# Nanobody variants against ribosomal protein uL10

The target is large ribosomal subunit protein uL10 from Chloroflexota.

Target sequence: MPITRAKKEALVADLTERSQRAQAIIFTEYRGLTVAEMTDFRRQLREKAPGSVYMVAKNTLLRLALSQAGLPVPEELLTGPTAVLFAEEDPAAAAKTLLAFAKDHELLKVKGGIVTGQIVDEAGIEALSKLPSREELLATLIATIQAPAQKLVMLLQAPQRDLILTLKAYAEQGAE

Starting nanobody, numbered sequentially along its chain: EVQLVESGGGLVQAGGSLRLSCVASGIESLLLAMAWYRQPPGNERDWVATIYFRSIIYADSVKGRFTVSRDNAKNTLYLQMNSLEPEDTATYYCWDVNNKIWGQGTLVTVSS

A model of the two together, with the target as the first chain:
């Protein structure tokens, strides 16, 4: 039975809202995955990347939703059967979970995505997965704030001095 | 090879404004996890703000006065500093959280 106009409009509205909220939108080809595998992946997302949603959507509806959300429309990524990961709270964790799952399930293929409004390919999604999680980021901030000259241990080896000297050496080589 | 270059520092009177820029080269140009730090003369490096995707977190001492933004097309991170106070005098550095690279810094001097 064809989708009514009202149902189509509701689906586009939902996709538009999700696209506006998401910090990363990742497009995948899901053909060949079983219902059980899809359910398992969604369970992993709930555990490892809360706030992430993985759903099948028609490319024509995705194009409309992305356009309405003011995002670029990645025409090359919207070919073939598409399932979309909307990562709202922790895009790095969502990408890590997706890539780990894809490694064990060859039929799921990551095509690329939109990260903070910019279209990226599969390599960009891999780079996203390597970013620190929110917890790791907070730990890094705490460590950096707590790693001052007065912290003592080897004040003469303070990282900012070594970094500045290293950067100046590169600049003085004239090679850029 | 990743490099960060800060600019926009200078001398400004209290109450004034400056906008700092941090231009990245050699980075896949997403600038997703970046921070601003500052080092007052003769003092420790202090955290100023972090941008993580669309989330921005500020140190209490600069909330409401400083704003971070990012222009991925130009591979540039910005720090807009308003209502500057003499205590804001410092060398300002940008930091790439993932690559763990500092810029060379840009000096901001706020006179009374």
């Amino acid at each position: 039975m064809p989708i009514t106009r009202a149902k189509k409009e509701a689906l586009v509205a939902d996709l538009t809202e999700r696209s506006q909220r998401a910090q990363a939108i990742i497009f995948t080809e899901y053909r060949g995955l079983t219902v059980a595998e899809m359910t398992d992946f969604r369970r992993q997302l709930r555990e490892k990347a809360p706030g992430s949603v993985y759903m099948v959507a028609k490319n024509t509806l995705l194009r409309l939703a992305l356009s309405q959300a003011g995002l670029p429309v990645p025409e090359e990524l919207l070919t073939g059967p598409t399932a979309v990961l909307f990562a709202e709270e922790d895009p790095a964790a969502a990408a890590k979970t997706l890539l780990a799952f894809a490694k064990d399930h060859e039929l799921l293929k990551v095509k690329g995505g939109i990260v903070t409004g910019q279209i990226v390919d599969e390599a960009g999604i891999e780079a996203l997965s390597k970013l620190p999680s929110r917890e790791e980021l907070l730990a890094t901030l705490i460590a950096t704030i707590q790693a001052p000259a007065q912290k003592l241990v080897m004040l003469l080896q303070a990282p900012q001095r070594d970094l500045i000297l290293t950067l100046k050496a590169y600049a003085e080589q004239g090679a850029e | 090879e990743v490099q960060l270059v800060e600019s926009g520092g200078g001398l400004v009177q209290a109450g004034g404004s400056l906008r700092l820029s941090c231009v990245a080269s050699g980075i896949e140009s997403l600038l997703l996890a970046m921070a601003w730090y500052r080092q007052p003369p003769g003092n420790e490096r202090d955290w100023v703000a972090t941008i993580y995707f669309r989330s921005i977190i500020y140190a209490d001492s600069v909330k409401g006065r400083f704003t971070v933004s990012r222009d991925n097309a130009k591979n540039t991170l910005y720090l807009q500093m308003n209502s500057l106070e003499p205590e804001d005098t410092a060398t300002y550095y940008c930091w790439d959280v993932n690559n763990k690279i500092w810029g060379q810094g840009t000096l901001v001097t706020v006179s009374s």

Every structure and binding outcome described here comes from computational prediction, and none has been measured.

## The binder's CDR1 and CDR2 loops

The first variant, S29K/L30H, changes neighbouring CDR1 residues whose contacts are unknown, because the starting nanobody cannot be placed reliably on the target. It is predicted to bind worse. Its placement is also uncertain, so no contact explains the result, and the starting design remains the parent sequence.

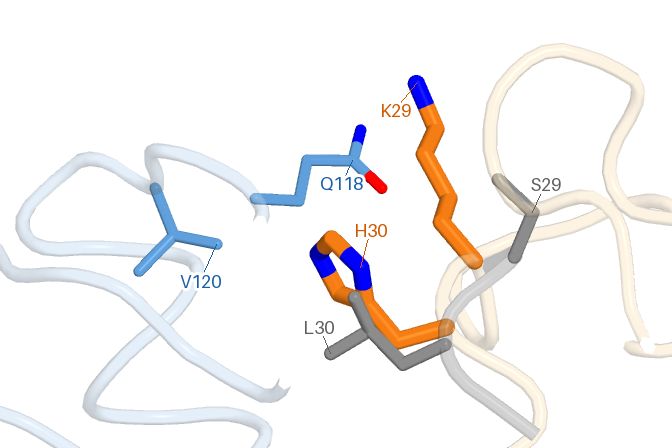
S29K/L30H near target Q118 and V120, with old side chains in gray, new ones in orange and target residues in blue. These views use one predicted model apiece and draw its polar contacts as dashes; the text counts only contacts that most of the models share.

L32F/S55E puts an aromatic ring in CDR1 and an acid in CDR2, again at positions with no known contacts. Predicted affinity rises sharply, and this becomes the parent sequence. The nanobody now has a defined pose, with F32 against target V115 and L131, and E55 forming a salt bridge with target R134. Hydrophobic burial and charge pairing could both help, but this variant does not separate them.

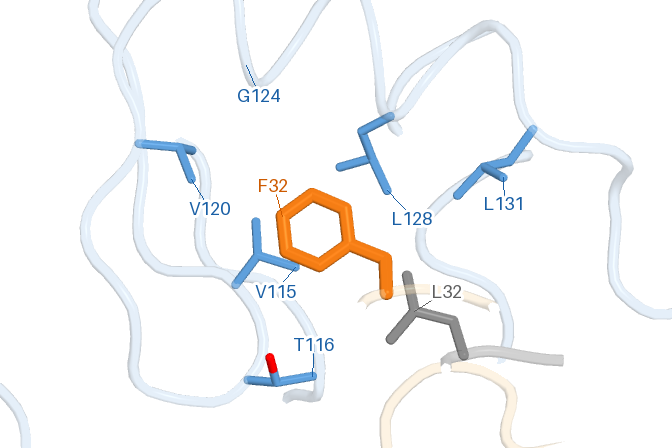
L32F among target V115, V120, L128 and L131.

## CDR2 and the target surface around R134

Y52M replaces a CDR2 tyrosine that lies against target R134 and L137 and hydrogen bonds to target D90 and the backbone of P132 and R134. The variant is predicted to bind much more weakly. M52 touches target L137 and L138 in a shifted pose, and binder N72 gains a hydrogen bond to target T116. Methionine keeps some hydrophobic contact, but apparently cannot replace the tyrosine's ring and polar anchoring.

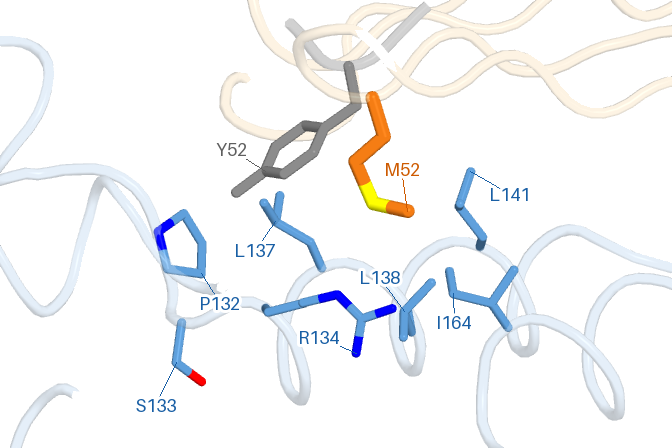
Y52M beside target P132, R134, L137 and L138.

Y52N exchanges the same tyrosine, with its packing and hydrogen bonds, for a small amide. This is predicted to destabilize the complex greatly, and no reliable pose remains. Asparagine can form hydrogen bonds, but is probably too short to reach the same partners or cover target L137.

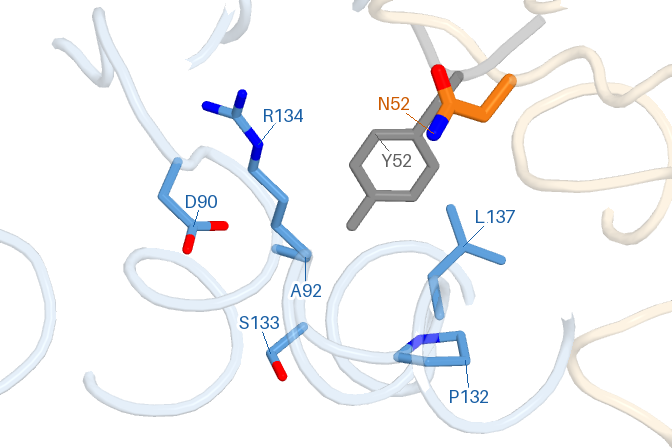
Y52N with target D90, P132, R134 and L137.

Y52F/E55I removes the tyrosine's hydrogen-bonding hydroxyl along with the acid that pairs with target R134. Predicted affinity falls steeply. The nanobody again has no dependable placement. Losing polar anchors on both residues is a plausible cause, although neither mutation can be blamed alone.

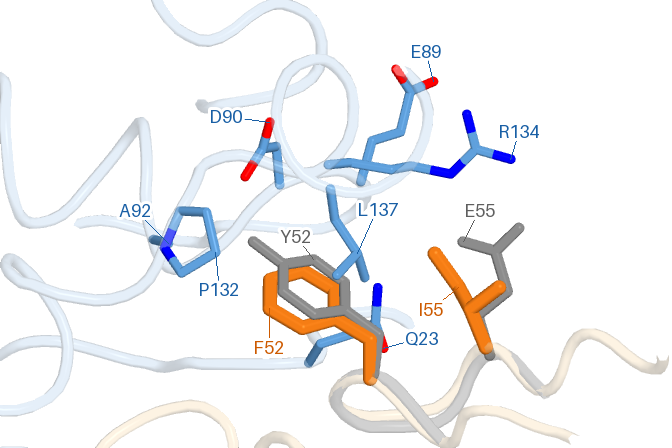
Y52F/E55I laid onto the parent's pose, near target D90, P132 and R134.

S29R/Y52L changes a serine with no lasting target contact and the tyrosine bonded to target D90, P132 and R134. The pair is expected to reduce affinity. R29 only grazes target A127, while L52 meets target R134, L137 and L138 without hydrogen bonds. The pose shifts: binder A33, Y37 and T50 gain contacts, while W47, F53 and V97 lose theirs with target L141, V115 and P132, respectively. This fits a role for Y52 in holding the orientation, though S29R may contribute.

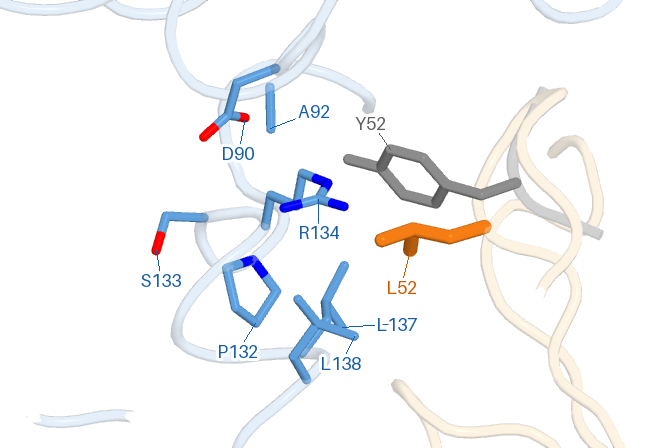
Y52L next to target R134, L137 and L138.

F53L/I57F changes both flanks of the CDR2 turn. Binder F53 contacts target Q23, P91, V115, T116, L128 and L131, whereas I57 just brushes target L138. The variant is predicted to bind more tightly and becomes the parent sequence. L53 retains target P91, T116, L128 and L131, and F57 spreads over target L137, L138 and L141. Binder F32, T50 and Y52 also pick up target A127, L137 and L131, respectively. Better coverage of the leucine-rich helix is a likely reason, but the smaller residue at 53 may also ease the fit.

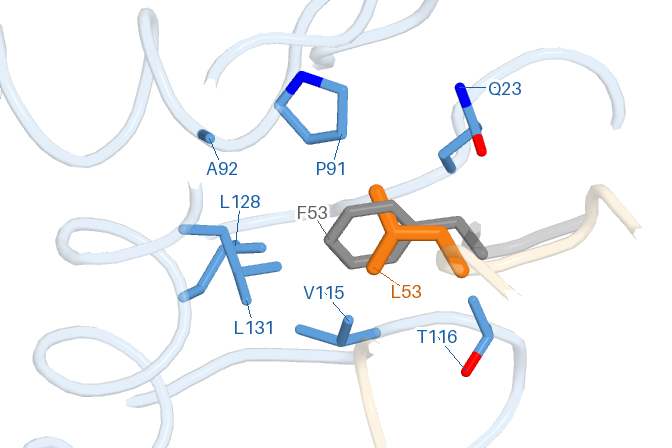
F53L among target Q23, P91, T116, L128 and L131.

## The binder loops around target V115, L131 and R134

F32R/N98W replaces the ring resting on target V115, A127, L128 and L131, and a CDR3 asparagine that touches target L131. The variant is predicted to bind far worse. R32 keeps target V115 and hydrogen bonds to T116, and W98 lies along target K130, L131 and P132. Elsewhere, binder Y52 loses target L131 and binder F57 loses target L141. A charge probably suits the hydrophobic patch poorly, and the bulky tryptophan may disturb nearby packing.

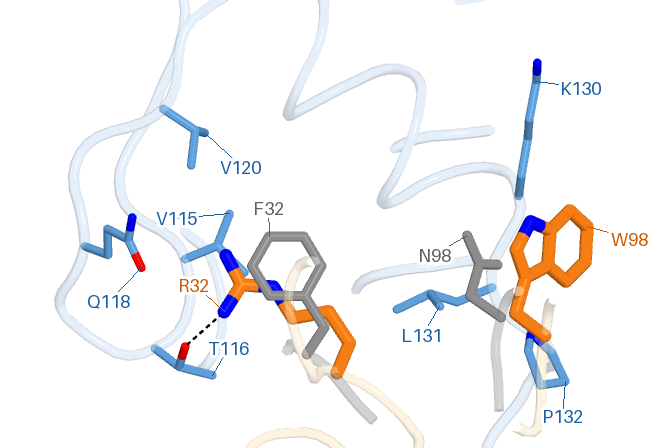
F32R/N98W with target V115, T116, K130, L131 and P132.

In F32M/F57E, methionine takes over that same patch, and an acid replaces the ring covering target L137, L138 and L141. Predicted affinity falls. M32 still reaches target V115, L128 and L131, but E57 leaves the leucines for a salt bridge with target R134. As the pose shifts, binder Y52 and E55 stop packing against that arginine, while L30 and V97 gain contacts elsewhere. The new charge pair seems a poor trade for the lost hydrophobic cover, though F57E is not tested alone.

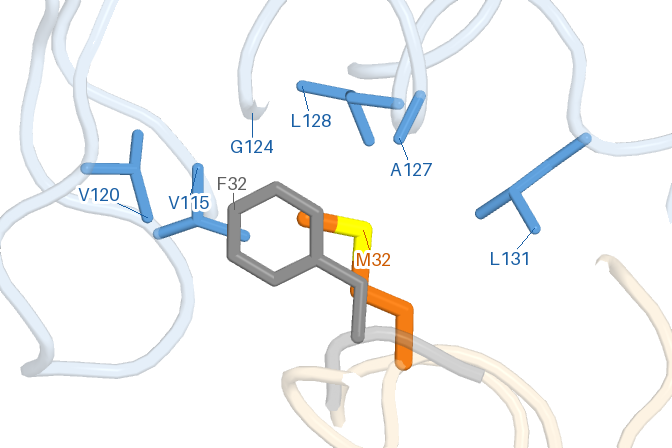
F32M facing target V115, L128 and L131.

Y52M is now made in the parent sequence carrying L53 and F57, where the tyrosine contacts target L131, R134 and L137 and hydrogen bonds to the backbone of P132. The mutation is predicted to destabilize the complex. M52 holds only target L137, suggesting that the added packing nearby does not make the tyrosine dispensable.

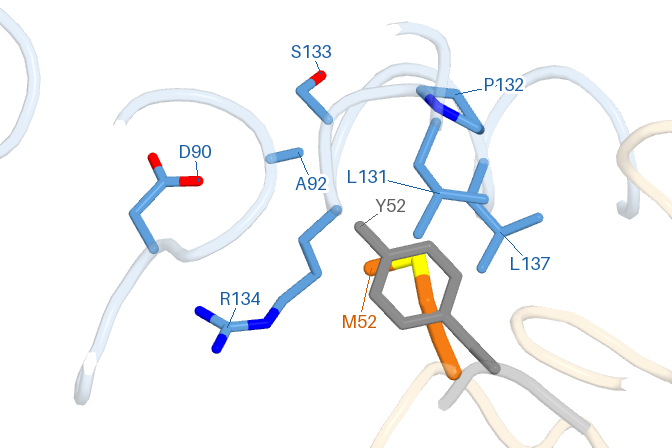
Y52M near target L131, P132, R134 and L137.

L53F/E55T restores phenylalanine where leucine meets target P91, T116, L128 and L131, and removes the charge paired with target R134. This is expected to reduce affinity greatly. F53 regains target Q23 and V115, T55 hydrogen bonds to target R134, and target L131 gains contact with binder A33 but loses Y52. Because an earlier parent sequence accommodates F53, the lost salt bridge is the likelier cause, although the mutations are not separated.

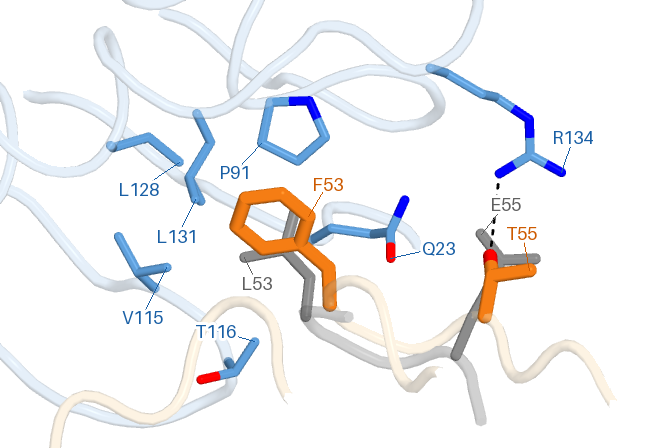
L53F/E55T with target Q23, P91, V115, L131 and R134.

F32Y adds a hydroxyl to the ring lying on target V115, A127, L128 and L131. Predicted affinity is essentially unchanged, and the parent sequence keeps F32. Y32 preserves those contacts and adds a hydrogen bond to the backbone of target G124. That bond may only repay the cost of taking the hydroxyl out of water.

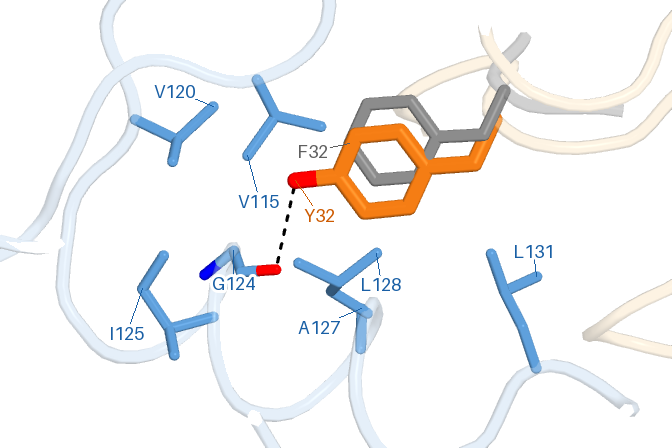
F32Y beside target V115, G124, A127, L128 and L131.

## CDR2 near target Q23

R54L replaces an arginine that leans on target Q23 and hydrogen bonds to the backbone of target Q20 and A22. The variant is predicted to bind about as well as the parent sequence and is not carried forward. L54 touches target Q23 and T116. The arginine's hydrogen bonds may be worth little, or the new packing may offset their loss.

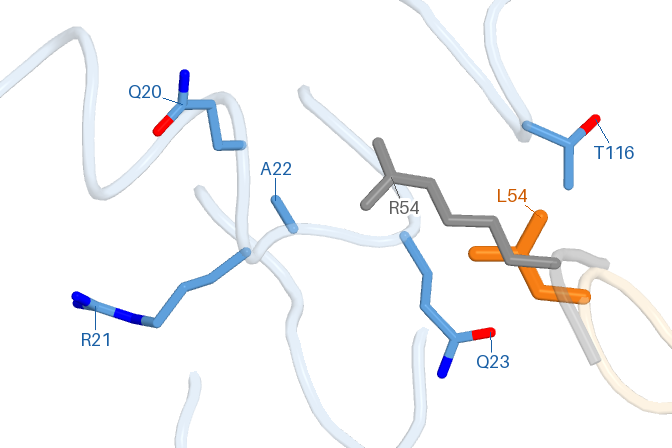
R54L near target Q20, A22, Q23 and T116.

## CDR1 and the target loop at L131 and P132

A33L enlarges a CDR1 alanine that scarcely reaches target L131. It is predicted to stabilize the complex and joins the parent sequence. L33 settles against target L131, P132 and L137, while binder V97 loses its contact with P132. Leucine probably fills hydrophobic space that alanine leaves open, and here the gain belongs to a single mutation.

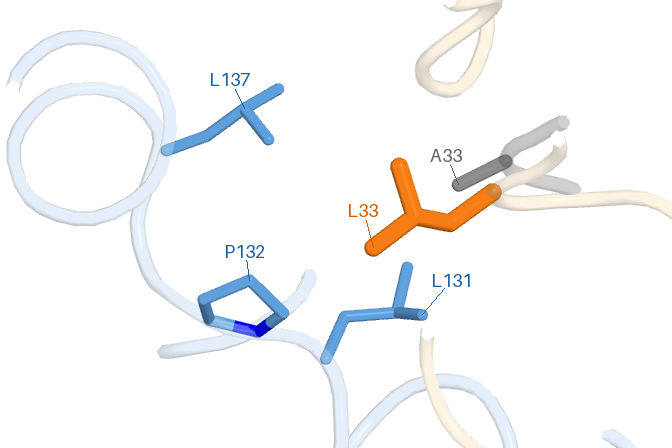
A33L with target L131, P132 and L137.

F32L returns the starting residue to a position where phenylalanine now contacts target V115, L128 and L131. Predicted affinity holds about steady, so F32 stays. L32 touches the same residues, suggesting that this patch needs hydrophobic bulk but no aromatic ring. It also hints that S55E matters more in the early L32F/S55E gain, although the surrounding sequence has since changed.

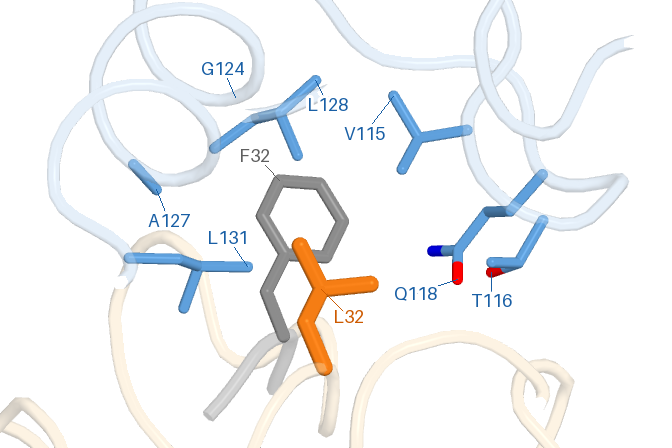
F32L among target V115, L128 and L131.

S29T/Y52M alters a serine that still has no stable partner, and the tyrosine that contacts target L131, R134 and L137 while bonding to the backbone of P132 and R134. The variant is predicted to bind more weakly. T29 finds no steady contact either, and M52 touches target L131, P132 and L137 without hydrogen bonds. Given the results for Y52M alone, losing the tyrosine is the probable cause.

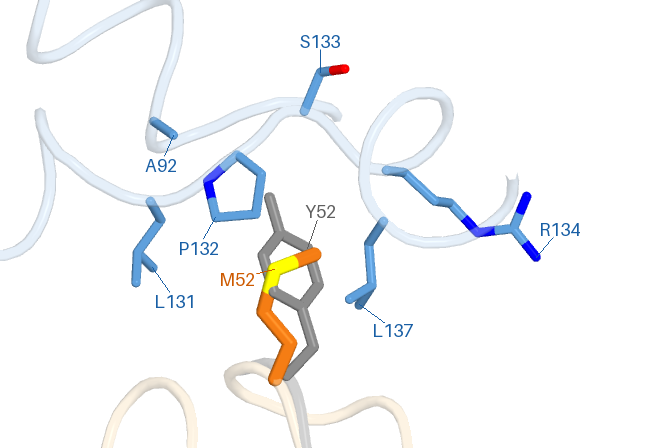
Y52M alongside target L131, P132, R134 and L137.

## The whole interface

The best design carries L32F/A33L/F53L/S55E/I57F. It is predicted to bind far better than the starting nanobody, with a confidently modelled interface.

Final sequence: EVQLVESGGGLVQAGGSLRLSCVASGIESLLFLMAWYRQPPGNERDWVATIYLREIFYADSVKGRFTVSRDNAKNTLYLQMNSLEPEDTATYYCWDVNNKIWGQGTLVTVSS

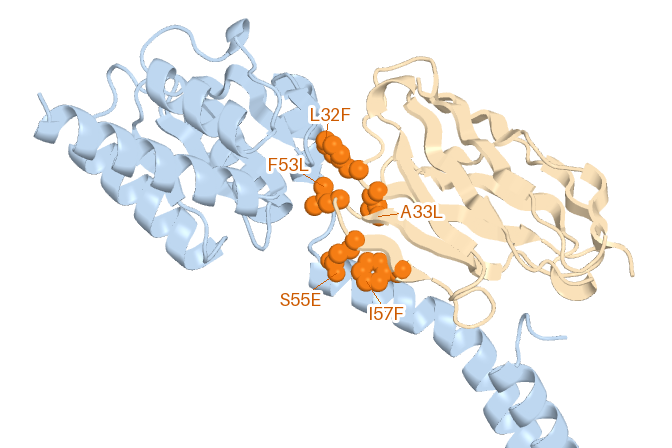
The final complex, with the target in pale blue, the binder in pale orange and the side chains that differ from the start as orange spheres.

The predictions favor a binder that combines polar anchors around target R134 with broad hydrophobic cover. Tyrosine is preferred at binder position 52, where it both packs and hydrogen bonds to the backbone of target P132 and R134. Glutamate at 55 supplies a salt bridge to the same arginine, although its support comes only from paired mutations.

Around these anchors, the favored side chains are nonpolar. Binder L33 fits against target L131, P132 and L137. Binder L53 and F57, favored as a pair, cover the patch around target L128 and the helix bearing L138 and L141, where framework W47 also rests. Position 32 accepts phenylalanine, tyrosine or leucine, and 54 accepts arginine or leucine, while 29 offers little contact.

The predictions argue against replacing Y52 and, less directly, against removing the acid at 55 or placing charges at 32 and 57, which face hydrophobic parts of the target.